Substitutions in a minibinder against an Aeromonas DsbE protein

The surface this binder covers is a largely hydrophobic patch of strands and a neighbouring helix, bordered by loops and a few charged side chains. It belongs to a DsbE family thiol:disulfide interchange protein from Aeromonas, and the sequence shown may be just one domain.

Target: LKGVPFVLNVWASWCPNCRAEHPLLAELAGTVPLYGLNYRDKGEAARAWLELAGNPYRAVLADPDGRLALELGVYGTPETYLFDADGTLLTRHTGELTKEVWQRQFAPLLA

Starting binder: SIEEEDQLVIEAIPLTRLRRTVQAYKRGEISEEEFRRIVREIEKAFKSEERLAHHRRRLREELAQ

Predicted complex (target, then binder):
């Protein structure tokens, strides 16, 4: 099956709340395809953080100018987006992702 | 394949902007001229004419509602 739902997480290595949600992202990477949009960050710093904390993402899109984030309507980090198999946005959460938010808002759309 | 998954992720971003633009037009927040200009800009981001045609059909159906 080529088209499955997937998550896009907007993050930056300099973002404390992004670091706070990282353990949850590591858990989620095993259950849903997880991609990163690296928002207004330097590649070296982003790589260093992922080497330290572990890389939960299947791939990371670099967005050093914030242009891709602007197209999404992103104001800052972190933000988490769930897309269906066709690439259509199903839901989004602004701020630190928590297990409670995931179970209430995201998980039901994957069942 | 991995290449198809990466393309889908890349396309989801302009698709999200496109859907937002359609909703703004339906709410009367932008003119028809402005709507058409923005849509043409966004559609340049798609690499596959088949996928573009697919999304156009879905968006036309949403717009008609």
């Amino acid at each position: 099956l080529k088209g499955v739902p997937f998550v896009l997480n907007v993050w930056a290595s300099w973002c404390p709340n992004c670091r706070a949600e990282h353990p949850l992202l590591a858990e989620l990477a095993g259950t849903v395809p997880l991609y990163g949009l690296n928002y207004r960050d330097k590649g070296e710093a982003a790589r260093a953080w992922l080497e330290l904390a572990g890389n939960p993402y299947r791939a990371v899109l670099a967005d050093p100018d914030g242009r891709l984030a602007l197209e999404l309507g992103v104001y800052g980090t972190p933000e988490t987006y769930l897309f269906d198999a066709d690439g259509t946005l199903l839901t989004r959460h602004t701020g630190e992702l928590t297990k409670e938010v995931w179970q209430r808002q995201f998980a039901p759309l994957l069942a | 394949s991995i290449e198809e998954e990466d393309q889908l992720v890349i396309e989801a971003i302009p698709l999200t902007r496109l859907r937002r633009t359609v909703q703004a037009y339906k709410r009367g927040e932008i003119s028809e001229e402005e709507f058409r200009r923005i849509v043409r800009e966004i559609e340049k981001a798609f690499k596959s004419e088949e996928r573009l045609a697919h999304h156009r059909r879905r968006l036309r159906e949403e717009l008609a509602q």

The binder has 65 residues in three helices. Its first helix lies across the target's Phe6, Tyr35, Leu72 and Phe83, and its third reaches the target's Asp86. Every structure here is computed, and every effect on binding is a judgement from a model's assessment of the interface, with nothing measured. Each candidate is built on the running best and compared with it.

The first candidate, p.Asp6Leu, comes out ahead in the prediction. The binder's Asp6 only grazes the target's Tyr35 and Ala59, and leucine keeps that light touch while extending it to Leu61. A greasy side chain probably suits this nonpolar edge better than a carboxylate. Leu6 joins the running best.

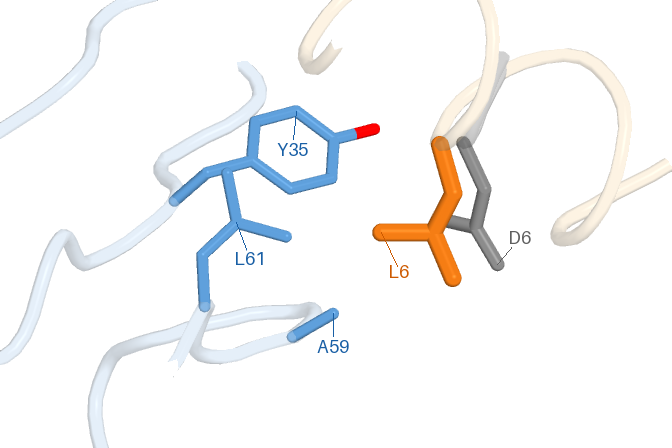
The p.Asp6Leu substitution by the target's Tyr35, Ala59 and Leu61, with the old side chain gray, the new one orange and target residues blue. These views use one predicted model apiece and draw its polar contacts as dashes; the text counts only contacts that most of the models share.

With p.Thr16Glu, the predicted effect is negative. Threonine rests on the target's Leu72, and glutamate reaches Leu89 as well, but that puts a charge among leucines, a likely cost. The binder's Arg20 also loses its hydrogen bond to the backbone of Leu72.

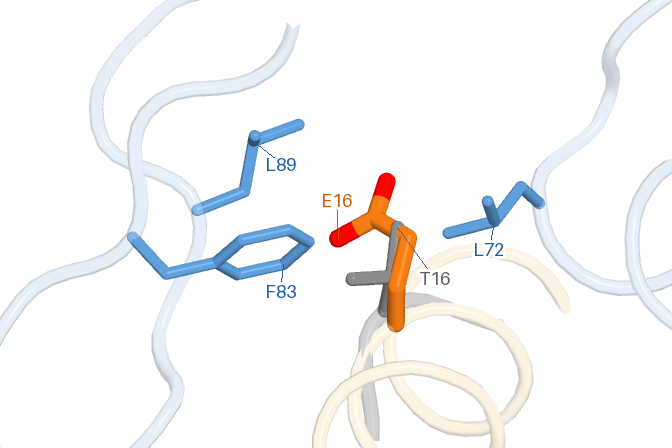
Close-up of p.Thr16Glu with the target's Leu72, Phe83 and Leu89.

Next, p.Glu5Arg comes out behind in the prediction. The binder's Glu5 hydrogen-bonds to the target's Tyr35 and forms a salt bridge with the target's Arg58. Arginine gives up both, leans on the target's Leu1 and brings positive charges together, which plausibly explains the setback.

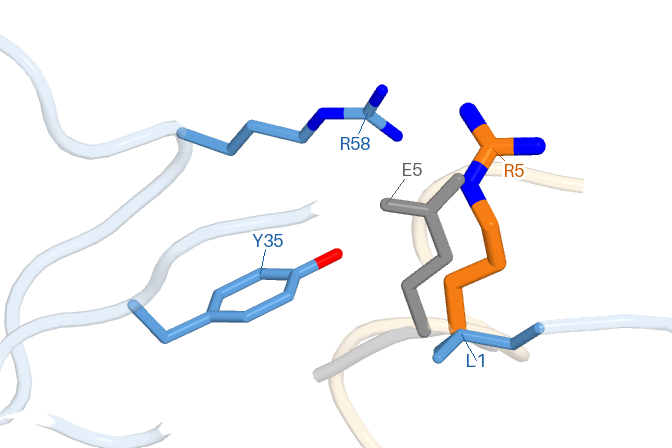
The p.Glu5Arg substitution near the target's Leu1, Tyr35 and Arg58.

The predicted effect of p.Thr16Ala is negative. Where threonine sits against the target's Leu72, alanine hardly reaches it. The position seems to need enough bulk to fill that space.

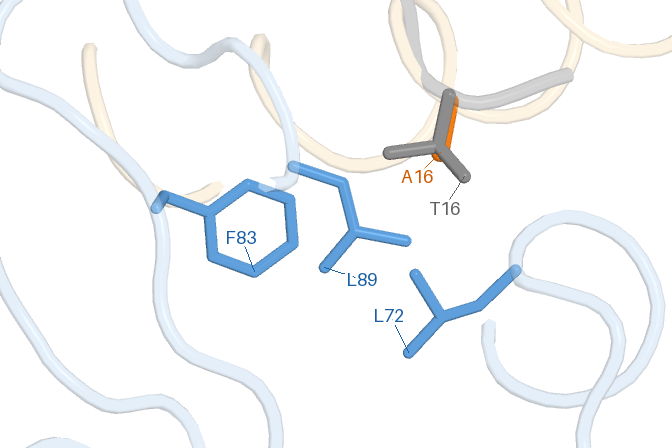
Close-up of p.Thr16Ala with the target's Leu72, Phe83 and Leu89.

The candidate carrying p.Val9Leu falls far behind in the prediction. The binder's Val9 nestles against the target's Phe6 and Tyr35, whereas with leucine the model cannot place the binder with confidence. There are no new contacts to read, but leucine may be the wrong shape, as it branches farther from the backbone.

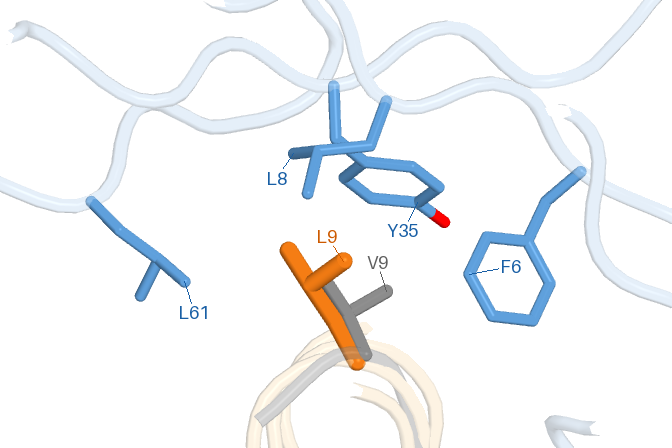
The p.Val9Leu substitution with the target's Phe6, Leu8, Tyr35 and Leu61.

For p.Ile13Val, the predicted effect is negative. Isoleucine spans the target's Leu68, Glu71 and Leu72. With valine the binder shifts, position 13 meets Leu72 and Phe83, and the binder's Arg20 lets go of the Glu71 backbone. Isoleucine's extra carbon may help keep the helix seated.

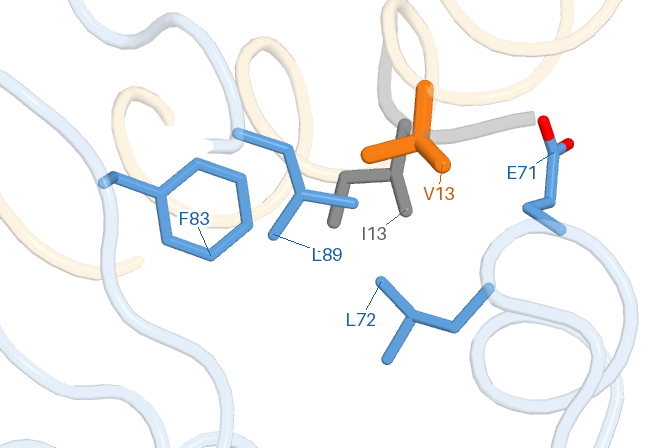
Close-up of p.Ile13Val by the target's Glu71, Leu72, Phe83 and Leu89, with the old binder laid onto the new pose.

In the third helix, p.Arg51Asp comes out behind in the prediction. Neither side chain makes lasting contact with the target. The binder's His54 and Arg58 both lose their hold on the target's Asp86, so the effect may be indirect, though the contacts leave its cause open.

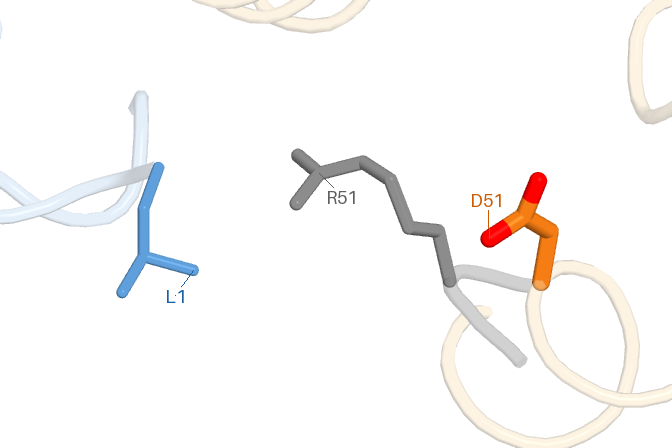
The p.Arg51Asp substitution, drawn with the target's Leu1.

With p.Ala12Leu, the predicted effect is strongly negative. The binder's Ala12 lies close against the target's Phe83 and Gly87, and leucine leaves no trustworthy bound arrangement. The likely reading is that there is little room here beyond a methyl group.

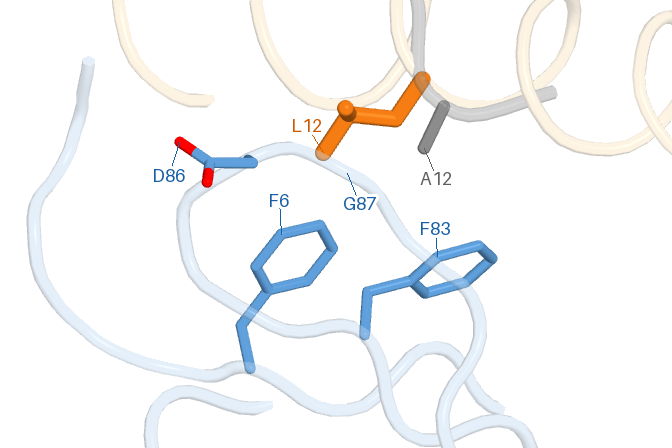
Close-up of p.Ala12Leu with the target's Phe6, Phe83, Asp86 and Gly87.

The substitution p.Arg17Val lands far behind in the prediction. Arginine lies along the target's Glu71, while the valine version cannot be docked with confidence. Valine lacks the reach and positive charge that suit a glutamate, and it is less at home in a helix. Any of these could contribute.

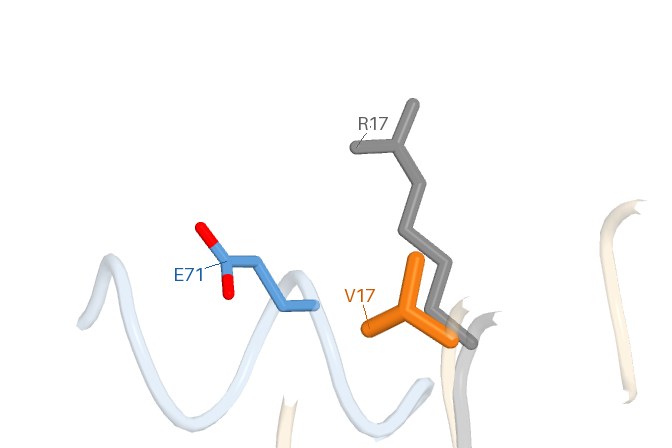
The p.Arg17Val substitution beside the target's Glu71.

The candidate with p.Pro14Tyr comes out far ahead in the prediction. Proline only brushes the target's Glu71, while tyrosine settles against both Leu68 and Glu71. The binder's Leu6 now presses on the target's Leu61, and its Val9 on the target's Leu8, although the third helix loses its contacts with Asp86. Proline disrupts a helix's backbone hydrogen bonding, so removing it may matter as much as adding the ring, or more. Tyr14 is carried forward.

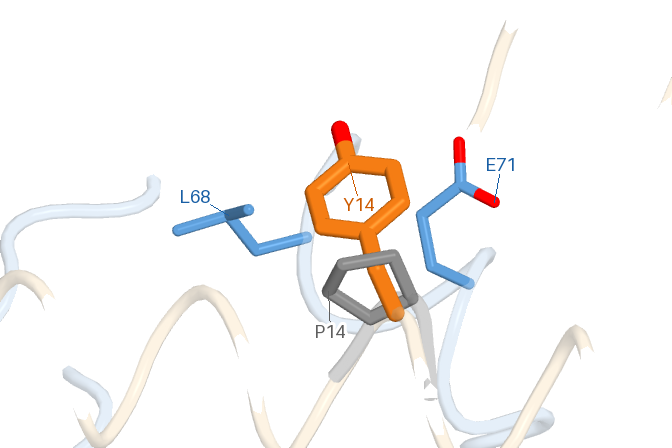
Close-up of p.Pro14Tyr with the target's Leu68 and Glu71.

The predicted effect of p.Leu6Val is neutral. Leucine touches the target's Ala59 and Leu61, and valine keeps only Leu61. A smaller nonpolar residue appears sufficient here, and the running best retains Leu6.

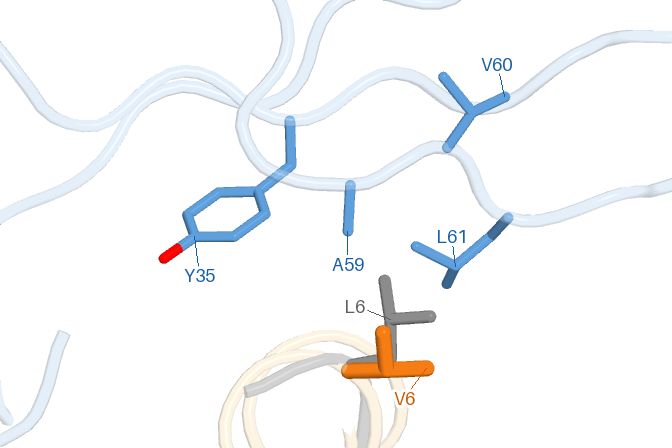
The p.Leu6Val substitution by the target's Tyr35, Ala59, Val60 and Leu61.

With p.Glu4Ala, the candidate comes out level in the prediction. The binder's Glu4 forms a salt bridge with the target's Lys2 in the starting design, but has no stable partner in the running best. Alanine finds none either, so little seems to be at stake.

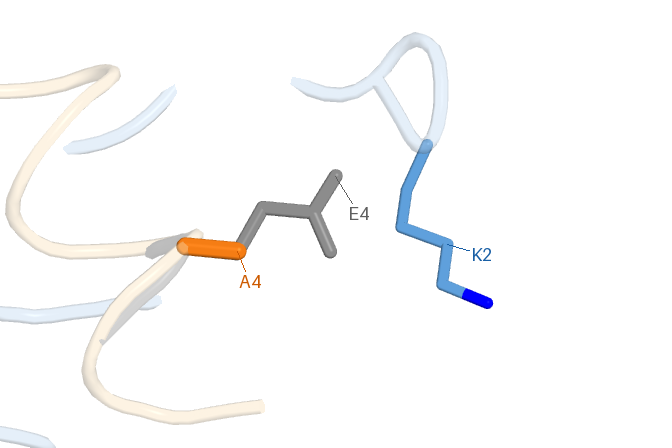
Close-up of p.Glu4Ala with the target's Lys2.

The next candidate combines p.Glu32Arg and p.His55Ala, and the predicted effect is positive. These positions, in the second and third helices, make no sustained target contact before or after. Elsewhere, the binder's Arg19 and His54 gain hydrogen bonds to the target's backbone at Leu89 and Asp86 respectively, while its Ile13 leaves Leu68. The benefit is presumably indirect and cannot be assigned to either substitution alone. Both enter the running best.

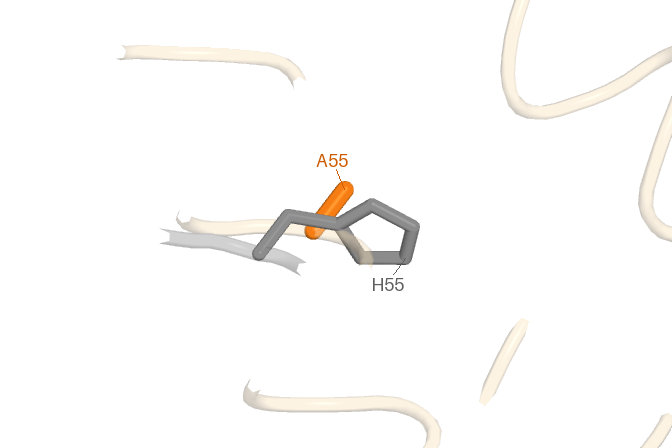
The p.His55Ala substitution, with no target residue near enough to draw.

Together, p.Ala12Val and p.Arg58Glu come out far behind in the prediction. Valine adds the target's Phe6 to alanine's contacts with Phe83 and Gly87, while the binder's Val9 loses Phe6. In the running best, the binder's Arg58 hydrogen-bonds to the target's Thr88 and the backbone of Asp86, and glutamate does neither. Crowding at position 12 would fit the leucine result, but the lost arginine could also be responsible.

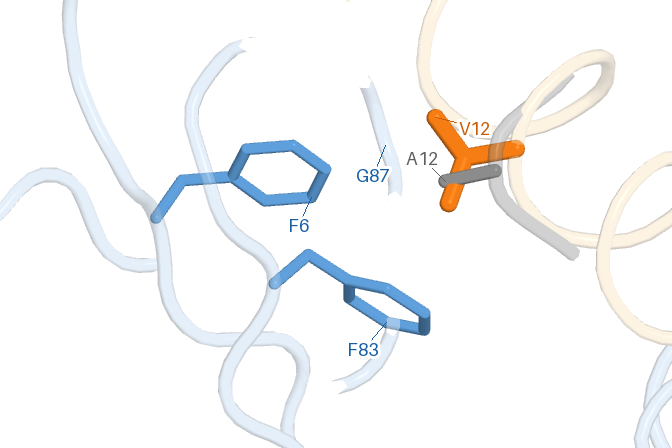
Close-up of p.Ala12Val with the target's Phe6, Phe83 and Gly87.

For p.Thr16Val, the predicted effect is neutral. Valine keeps threonine's contact with the target's Leu72 and adds Phe83 and Leu89, while the binder's Arg20 loses its bond to the Leu72 backbone. Set beside glutamate and alanine, this suggests that a compact, branched, uncharged side chain is what fits. Thr16 stays.

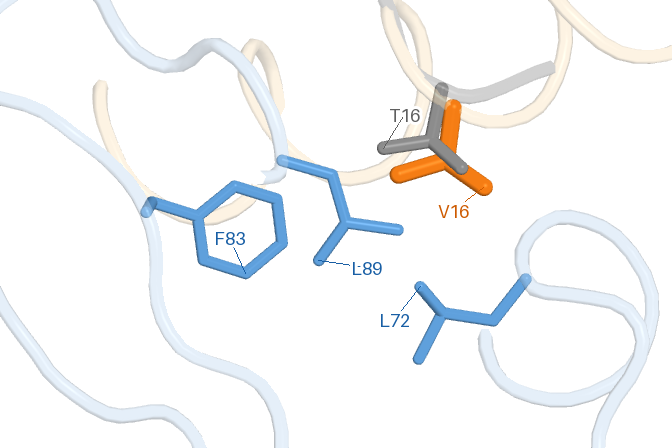
The p.Thr16Val substitution among the target's Leu72, Phe83 and Leu89.

Pairing p.Tyr14Gln with p.Gln23Glu leaves the prediction about even. Glutamine trades tyrosine's packing against the target's Leu68 and Glu71 for a hydrogen bond to Glu71, and position 23 stays out of steady contact. The ring looks dispensable, which supports the idea that losing proline drove much of the earlier gain. Neither substitution is kept.

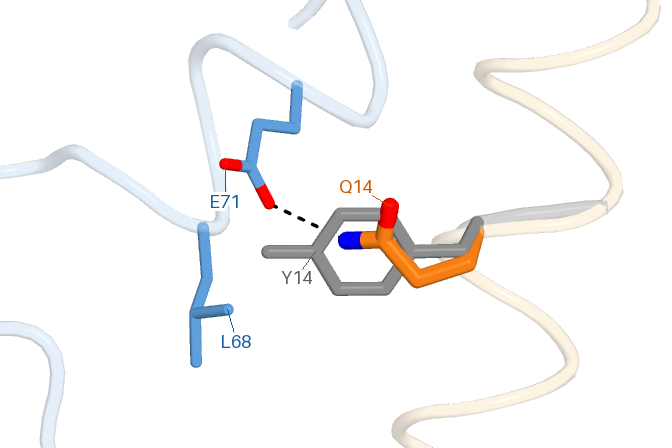
Close-up of p.Tyr14Gln with the target's Leu68 and Glu71.

The predicted effect of p.Leu15Lys is negative. Leucine rests on the target's Gly87. Lysine keeps that contact and adds hydrogen bonds to Thr88 and the Asp86 backbone, but the binder's Arg19, Arg20 and His54 lose bonds to the target's backbone, and Arg20 ends up near the target's positively charged Arg92. The new bonds apparently fail to pay for those losses.

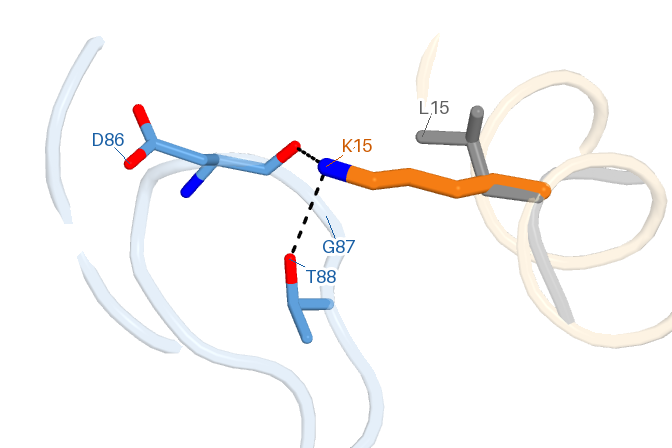
The p.Leu15Lys substitution by the target's Asp86, Gly87 and Thr88.

A candidate with p.Val9Ile and p.Tyr14Gln comes out level in the prediction and is not carried forward. Isoleucine keeps valine's contacts with the target's Phe6, Leu8 and Tyr35 but drops Leu61, and glutamine again swaps ring packing for a bond to Glu71. Isoleucine branches next to the backbone as valine does, which may explain why it is tolerated in this pairing when leucine fared so poorly earlier.

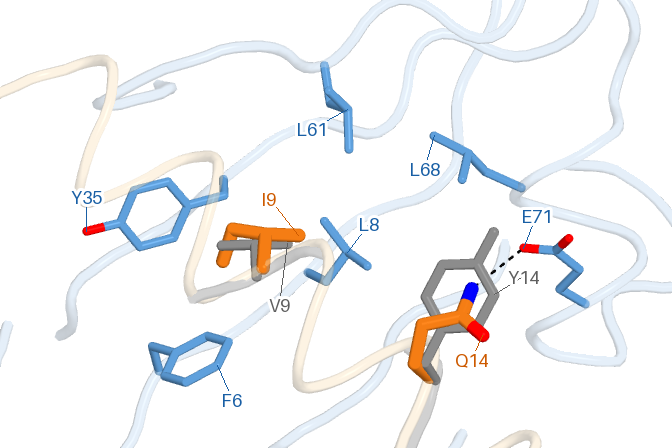
Close-up of p.Val9Ile and p.Tyr14Gln with the target's Phe6, Leu8, Tyr35, Leu61, Leu68 and Glu71.

With p.Glu4Ile, the predicted effect is neutral. Glutamate only skims the target's Leu1, and isoleucine has no consistent partner. As with alanine, the position appears to contribute little, and Glu4 remains.

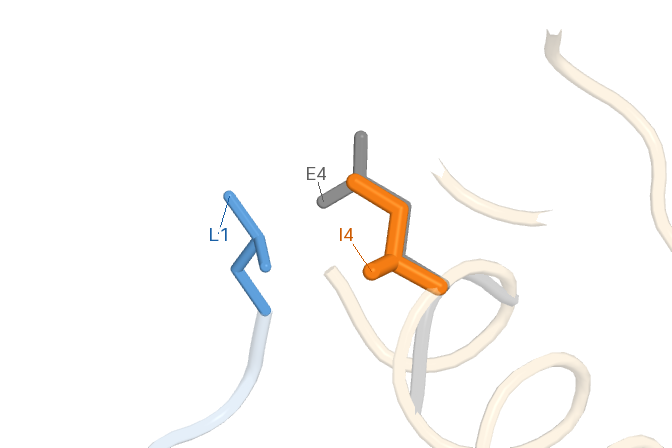
The p.Glu4Ile substitution near the target's Leu1.

The best design overall carries p.Asp6Leu, p.Pro14Tyr, p.Glu32Arg and p.His55Ala. It comes out far ahead of the start in the prediction, and its interface is modelled with confidence.

Final binder: SIEEELQLVIEAIYLTRLRRTVQAYKRGEISREEFRRIVREIEKAFKSEERLAHARRRLREELAQ

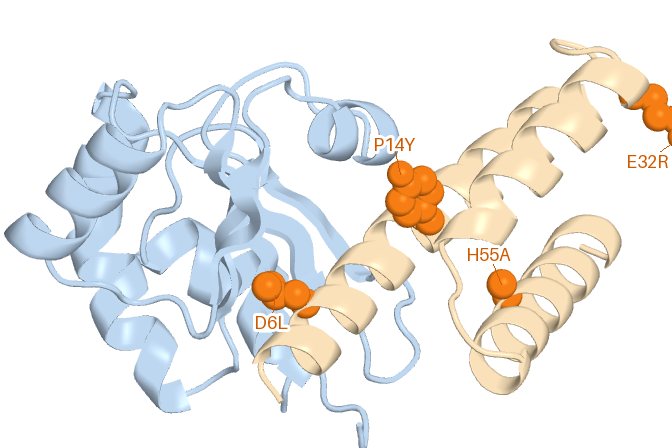
The whole final complex, with the target pale blue, the binder pale orange and side chains that differ from the start as orange spheres.

For this target, the predictions favor a proline-free first helix with a closely fitted, mostly nonpolar face. That means valine or perhaps isoleucine at binder position 9 against the target's Phe6 and Tyr35, alanine at 12 against Phe83 and Gly87, isoleucine at 13 and threonine or valine at 16 against Leu72. Leucine or valine suits position 6, leucine suits 15, and tyrosine or glutamine serves at 14, while position 4 is permissive.

Around that core, the predictions favor keeping the binder's Glu5 opposite the target's Arg58 and its Arg17 opposite Glu71. The binder's Arg19, Arg20, His54 and Arg58 supply hydrogen bonds to the target's backbone, though none is tested alone. Away from the interface, the predictions prefer Arg51 to aspartate and favor Arg32 with Ala55 as a pair. They argue against leucine at 9, extra bulk at 12, shrinking 13 or 16, a positive charge at 5 or 15, glutamate at 16 and valine at 17.